An arginine near the end of the target chain offers a binder both a positive charge to pair with and a long side chain to lie against. It belongs to a LIM zinc-binding domain-containing protein from Tylenchina, and the binder is a nanobody. All structures and binding effects described here are computed, and none is measured.

Target sequence: MHIPGNNPPLCDICSEPVDFTEPKVKIQKQIIHKECFKCIICDEQLEIGCCAMDHGLCRYFGPMWFCQVHMGLGSGEKYALMKQRMQEMRQK

Starting nanobody: QVQLQESGGGLVQPGGSLRLSCAASGTRIGRNEMGWYRQAPGKERELVASIFGLRLTDYAESVEGRFTISRDNVKNTLYLQMNSLKPEDTAMYYCRDDTRGSWGQGTQVTVSS

Co-folded model of the target and the binder:
Amino acid sequence: MHIPGNNPPLCDICSEPVDFTEPKVKIQKQIIHKECFKCIICDEQLEIGCCAMDHGLCRYFGPMWFCQVHMGLGSGEKYALMKQRMQEMRQK
Amino acid sequence: QVQLQESGGGLVQPGGSLRLSCAASGTRIGRNEMGWYRQAPGKERELVASIFGLRLTDYAESVEGRFTISRDNVKNTLYLQMNSLKPEDTAMYYCRDDTRGSWGQGTQVTVSS
């Protein structure tokens, strides 16, 4: 019995399957839904070459990406902004 | 339409443990900010724990070190592991999709000897 296709890879941000029909980004050995490839602080849609991870934060909290505006901040400031975002979403 | 259904509540002795589950449908929780809230009689609903991304979490001071929020994106289910339970943890516990503002129906946790 043949099972059509292989299991799709999982998105490194949301851990849900990335179907072959979905837009995706492959970067630094991660596979990410295009929809999930957003700045963790401000939700700006990211493009390759205009974003960066923070090695220190990713070690503790998992993969996350920052836009050109936020990628240049210190890790402590990035962390504070991420926590502020979580608080703001809770108040919606 | 988002639906969140909590389960796993019950009566437990002080020092005991419970694991709450929140089964989601109509949304994929792996992409959303998710949280657990509680409301004791006569009190306002308060945050217990929230999660965003893989391991970015927030906890109320009163539960930090005792409770752990997590999720299983394959099962589309949010969890709250509650250890070292105290009588003051007695409340109705609610799952919330913080991104969409959707609430579950709640599950009662009662900690009493």
């Amino acid at each position: 019995m043949h099972i059509p296709g292989n299991n799709p890879p999982l998105c490194d941000i949301c851990s849900e399957p990335v179907d072959f029909t979905e837009p995706k980004v492959k970067i630094q050995k991660q596979i990410i839904h295009k929809e999930c490839f957003k700045c963790i602080i401000c939700d700006e849609q990211l493009e390759i070459g205009c974003c960066a991870m923070d090695h220190g934060l990713c070690r503790y909290f998992g993969p996350m990406w920052f836009c050109q505006v936020h990628m240049g901040l210190g890790s402590g400031e990035k962390y504070a902004l991420m926590k502020q975002r979580m608080q703001e979403m809770r108040q919606k | 339409q988002v639906q969140l259904q909590e389960s796993g509540g019950g009566l437990v002795q002080p020092g005991g443990s419970l694991r709450l589950s929140c089964a989601a449908s109509g949304t994929r929780i792996g992409r959303n900010e998710m949280g657990w809230y509680r409301q004791a009689p006569g009190k306002e609903r308060e945050l217990v724990a929230s999660i965003f991304g893989l391991r970015l979490t927030d906890y109320a001071e009163s539960v930090e070190g005792r409770f752990t929020i997590s999720r299983d994106n394959v099962k589309n289910t949010l969890y709250l592991q509650m250890n070292s339970l105290k009588p003051e943890d007695t409340a109705m516990y609610y799952c919330r999709d913080d991104t969409r503002g959707s609430w579950g129906q709640g599950t009662q946790v009662t900690v009493s000897s």

Numbering runs sequentially along each chain, without an antibody scheme. The arginine is target R90, which shares a helical stretch with M82, K83, R85, M86 and M89. The binder's CDR2 covers this stretch and nearby F61, CDR3 meets its far end, and CDR1 reaches toward target C14, E16 and H33. Each mutant is compared with the template, the best design up to that point.

## Mutant 1

The binder is changed by G30→K + R31→K + R55→Y + R96→L. What follows is a large impairment of predicted binding, and the template stands. In the template, binder R31 forms salt bridges with target E16, E22 and E35, while R55 and R96 hydrogen-bond to the target's backbone. The mutant cannot be placed reliably, so no single replacement can be blamed.

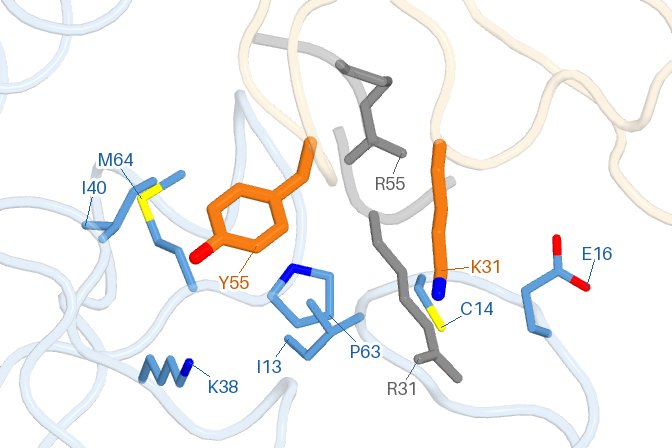
R31→K and R55→Y near target E16, K38 and P63, with old side chains in gray, new ones in orange and target residues in blue. Dashes in these pictures mark polar contacts in a single prediction; the text follows the consensus of the predictions, so the two can differ.

## Mutant 2

With I29→S + E33→L in CDR1, predicted binding improves on the template, and both replacements are carried forward. Binder position 33 gives up a salt bridge to target R85, but now lies against M86 as well as M89. Leucine plausibly suits these nonpolar methionines better than a carboxylate does. Binder S29 also gains a backbone hydrogen bond to target E16, so the credit cannot yet be divided.

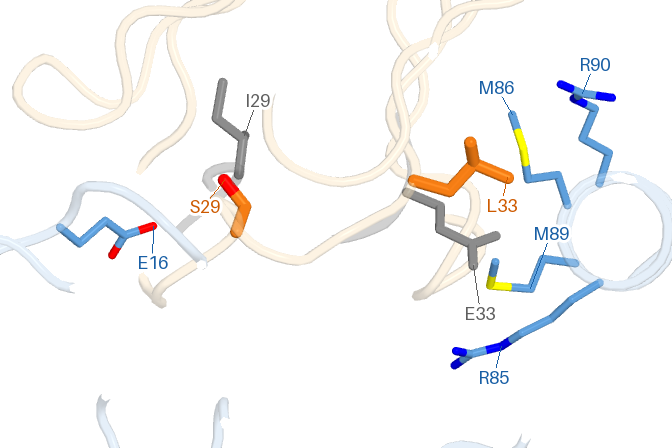
E33→L and I29→S with target E16, R85, M86, M89 and R90.

## Mutant 3

According to the structural model, L33→Q increases binding, and this mutant becomes the template. Glutamine keeps leucine's contact with target M86 and M89 and adds a hydrogen bond to the M86 backbone. The position appears to reward a side chain that rests on the methionines and ends in a neutral hydrogen-bond donor.

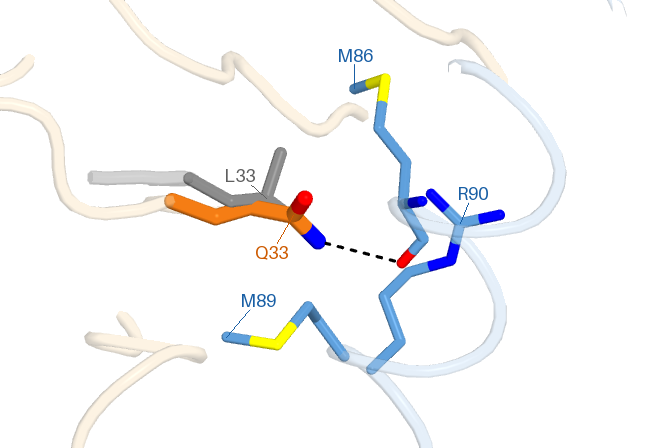
L33→Q with target M86, M89 and R90.

## Mutant 4

CDR2 is changed by I51→T + D58→N. Predicted binding is impaired, and neither is kept. Binder position 51 only grazes target M86 in either form. Binder D58, however, forms salt bridges with target K83 and R90, whereas asparagine retains just a hydrogen bond to K83. Loss of the negative charge is the likelier cause.

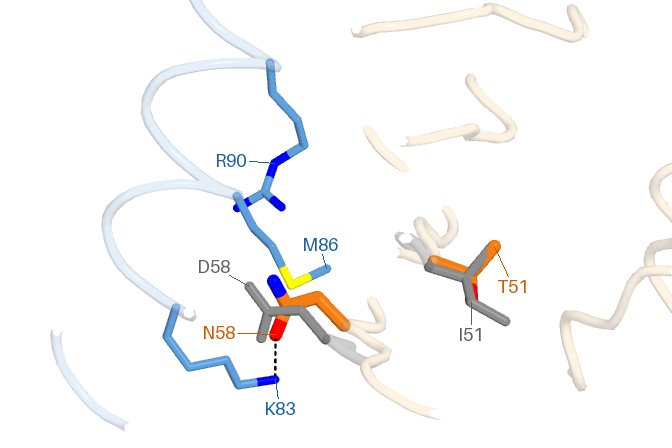
D58→N and I51→T with target K83, M86 and R90.

## Mutant 5

For I51→L + D98→E, the prediction is essentially no change from the template, which is retained. Binder L51 stays as marginal to target M86 as isoleucine is, and E98 rests against target R90 as aspartate does. Both replacements conserve the chemistry of their positions.

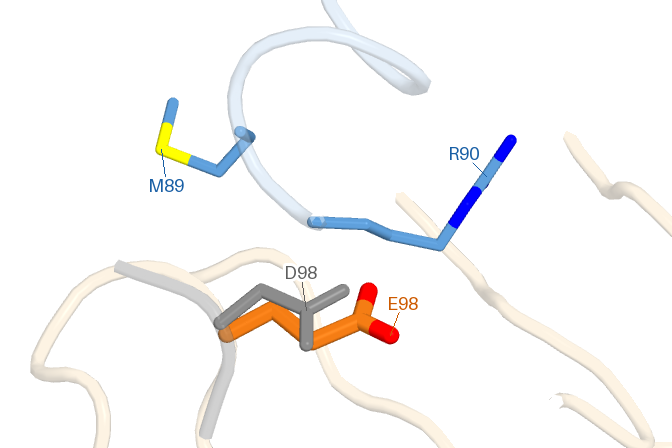
D98→E with target M89 and R90.

## Mutant 6

According to the model, D58→S + T99→V greatly decreases binding, and the pair is discarded. Binder V99 preserves threonine's contact with target M89, but the short, neutral S58 hardly reaches target K83, M86 or R90. As with asparagine, the salt bridges vanish, which again suggests that this position needs an acid.

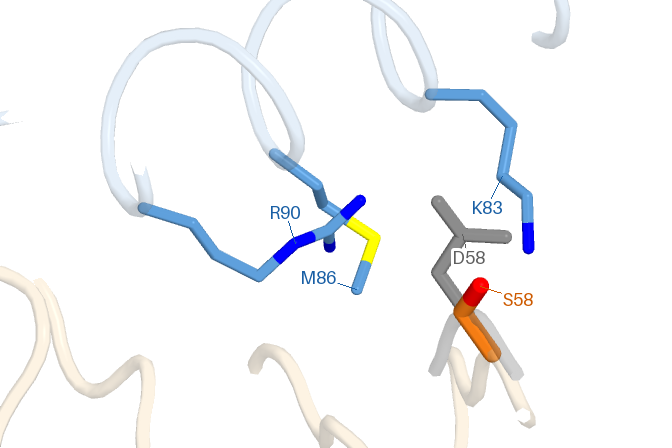
D58→S with target K83, M86 and R90.

## Mutant 7

The binder is changed by L54→I + R96→K, with no net effect on predicted binding and no change of template. Binder I54 largely withdraws from target C14, while K96 keeps the hydrogen bond to the backbone of target R90 but loses that to K92. New contacts elsewhere, including binder V74 against target L10, may offset these losses.

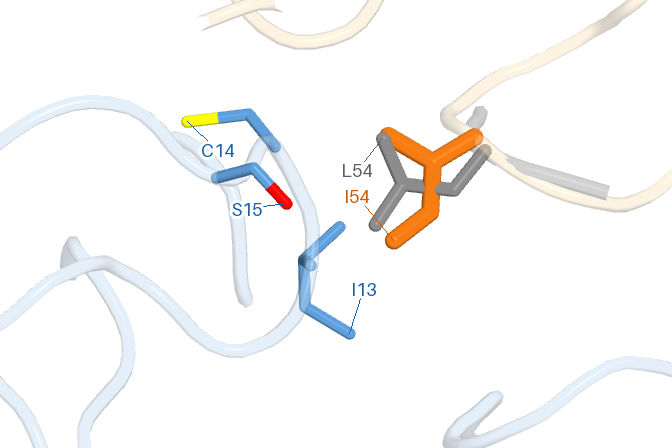
L54→I with target I13, C14 and S15.

## Mutant 8

With S50→W + R55→M, predicted binding falls far below the template, which stays in place. Binder S50 originally hydrogen-bonds to target R90, and R55 lies against target F61. Tryptophan may be too bulky for the serine's place, but the model finds no dependable arrangement of the complex, leaving the cause unresolved.

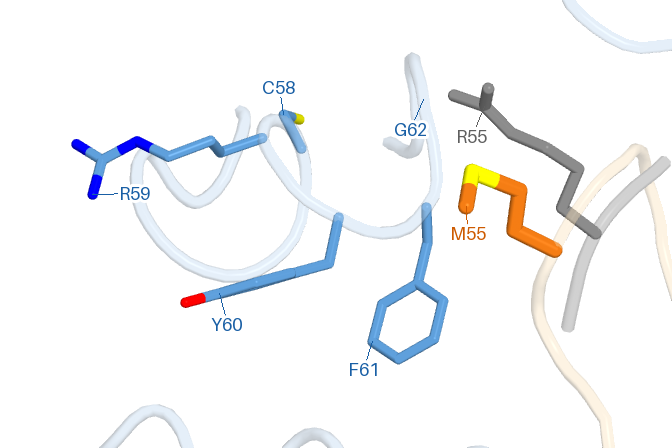
R55→M with target C58, R59, Y60, F61 and G62.

## Mutant 9

According to the model, D98→E alone leaves binding about the same, and it is not adopted here. Either acid at this CDR3 position lies against target R90 without forming a salt bridge, so the extra length appears to offer little.

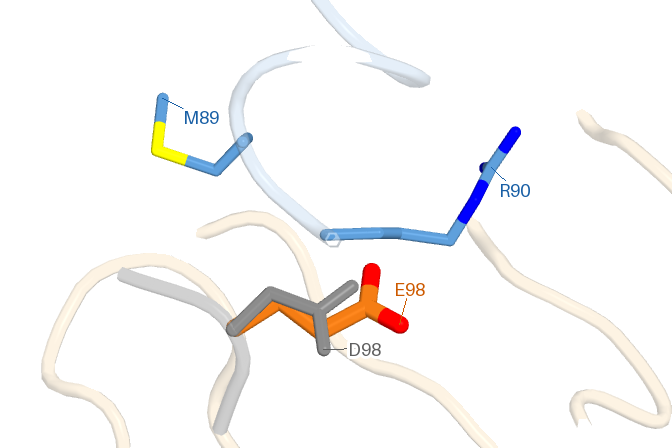
D98→E with target M89 and R90.

## Mutant 10

The binder is changed by S50→D + F52→L + L56→F + D98→E. What follows is an enhancement of predicted binding, and all four enter the template. Binder D50 turns a hydrogen bond with target R90 into a salt bridge and also touches M86. Binder F56 keeps leucine's contacts with target F61, M82 and M86, and its broader ring reaches Y79 and K83.

Binder L52 meets target I40, R85 and M86 just as phenylalanine does, while E98 makes only faint contact. The added charge and the fuller nonpolar packing are plausible sources of the gain, although neither is tested alone.

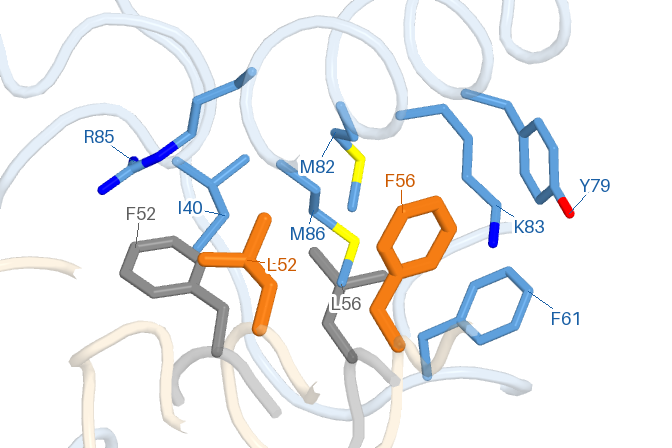
L56→F and F52→L with target I40, F61, Y79, M82, K83, R85 and M86.

## Mutant 11

For R31→F + L52→F + F56→L + E98→D, the prediction is a regression, and the template is kept. Binder R31, which in this template forms a salt bridge with target D43 and touches I13, C36 and K38, gives way to a ring that meets only I13. Binder L56 loses target Y79 and K83. Either loss could matter, and keeping binder D50 is not enough to compensate.

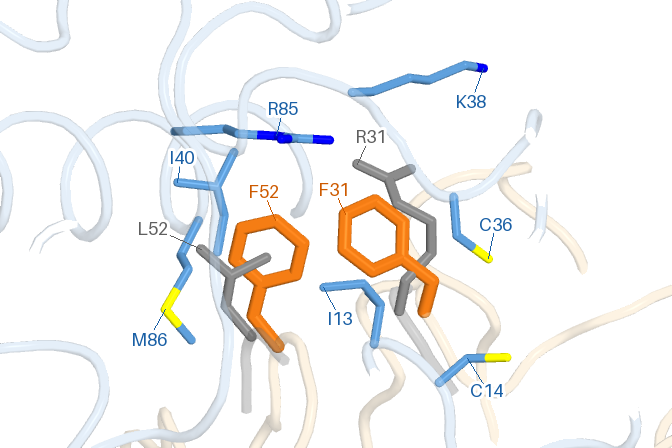
R31→F and L52→F with target I13, C36, K38, I40, R85 and M86.

## Mutant 12

According to the model, R28→V + R100→E decreases binding, so neither is retained. Binder R28 lies against target E16 and H33 and forms a salt bridge with E22, whereas valine scarcely reaches E16. Binder position 100 has no lasting target contact in either form. Losing R28 is the more direct explanation, though the charge reversal could act indirectly.

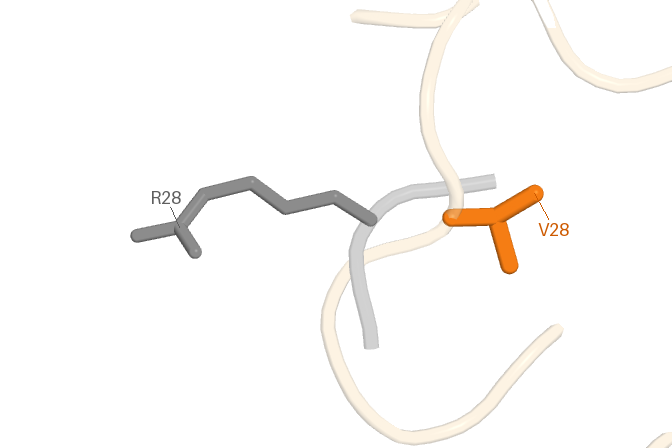
R28→V, with the old binder laid onto the new pose and no target residue close enough to draw.

## Mutant 13

The binder is changed by R31→F + Q33→E + F56→A + E98→D. Predicted binding is severely impaired, and the template stands. No trustworthy complex emerges, so explanations rest on the old contacts. Phenylalanine cannot pair with target D43, glutamate cannot donate a hydrogen bond to the target M86 backbone, and alanine is too small to span target F61, Y79 and M82.

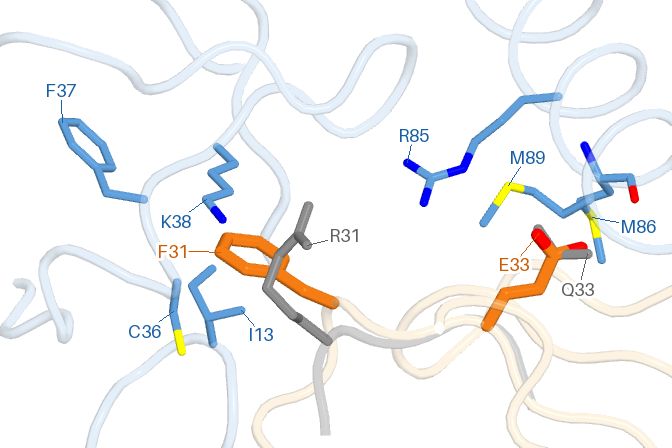
R31→F and Q33→E, laid onto the earlier design's pose, with target I13, C36, K38, R85, M86 and M89.

## Mutant 14

With S29→I, predicted binding is level with the template, and serine stays. Both residues merely brush target E16, while binder R31 switches its salt bridge from target D43 to E35. This indifference suggests that the gain in mutant 2 comes mainly from binder position 33, although the template now differs.

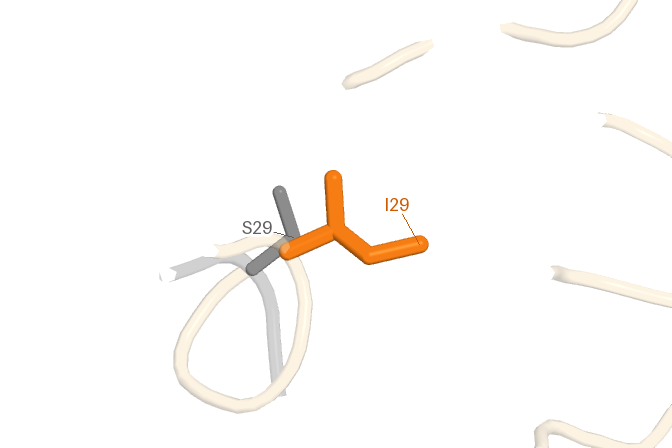
S29→I, with no target residue close enough to draw.

## Mutant 15

According to the model, G30→Y + R55→Y + F56→W + R96→M sharply decreases binding, and the set is dropped. Binder Y30 spreads over target C14, E16, H33, E35 and C36 and hydrogen-bonds to E22, while W56 trades target K83 for M64. However, binder Y55 loses the hydrogen bonds to the backbone of target Y60 and F61, and M96 loses that to R90. These losses may outweigh the added surface, but the replacements cannot be separated.

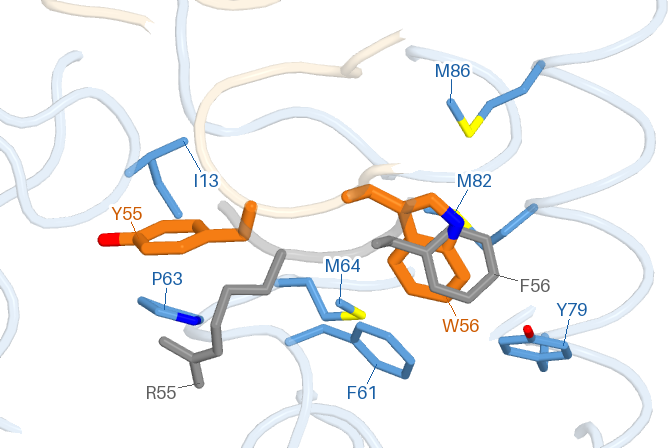
F56→W and R55→Y with target F61, P63, M64, Y79, M82 and M86.

## Mutant 16

The binder is changed by T99→V, with no net effect on predicted binding, so threonine remains. Valine has a similar shape and keeps the contact with target M89, suggesting that the hydroxyl is dispensable. Although the template differs, this supports D58→S as the main cause of the decline in mutant 6.

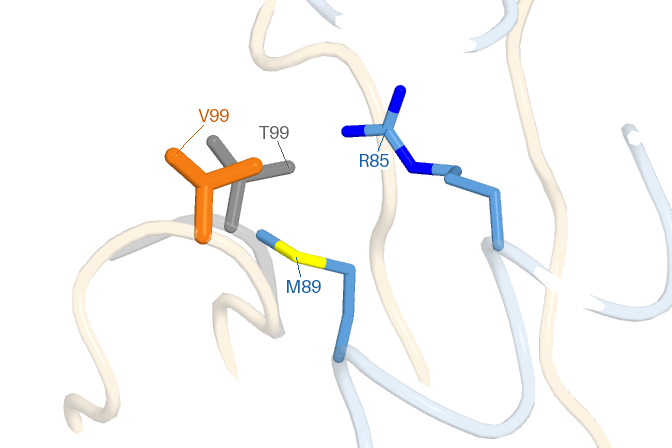
T99→V with target R85 and M89.

## What the target favors

The best design overall is mutant 10, which carries I29→S + E33→Q + S50→D + F52→L + L56→F + D98→E relative to the start. It is predicted to bind far better than the starting nanobody, and its interface is modelled with confidence.

Final nanobody: QVQLQESGGGLVQPGGSLRLSCAASGTRSGRNQMGWYRQAPGKERELVADILGLRFTDYAESVEGRFTISRDNVKNTLYLQMNSLKPEDTAMYYCRDETRGSWGQGTQVTVSS

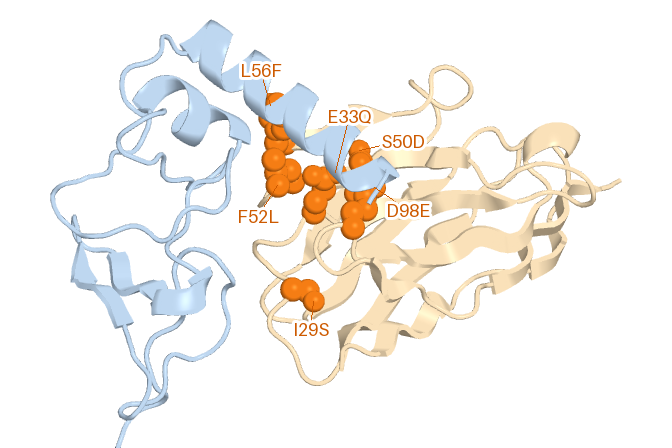
The whole final complex, with the target in pale blue, the binder in pale orange and side chains that differ from the start as orange spheres.

The predictions favor a binder that covers the methionines of the target helix and answers its positive charges. Binder position 58 should be acidic, pairing with target K83 and R90, and aspartate at 50 appears to complement it. Glutamine is preferred at 33, where it rests on target M86 and M89 and donates a hydrogen bond to the backbone. Phenylalanine at binder 56 fits the surface formed by target F61, Y79, M82 and M86, with a nonpolar residue at 52 beside it, though neither preference is isolated.

Around this core, the predictions favor keeping binder R28 and R31 near the target's acidic residues, R55 along target Y60 and F61, and a hydrogen-bond donor at 96, although these positions are changed only in combination. Binder positions 29, 51, 54, 98 and 99 tolerate the modest replacements noted above. The predictions argue most clearly against neutralizing binder D58 and, less certainly, against exchanging these arginines for uncharged residues, shrinking position 56, or putting a bulky ring at 30 or 50.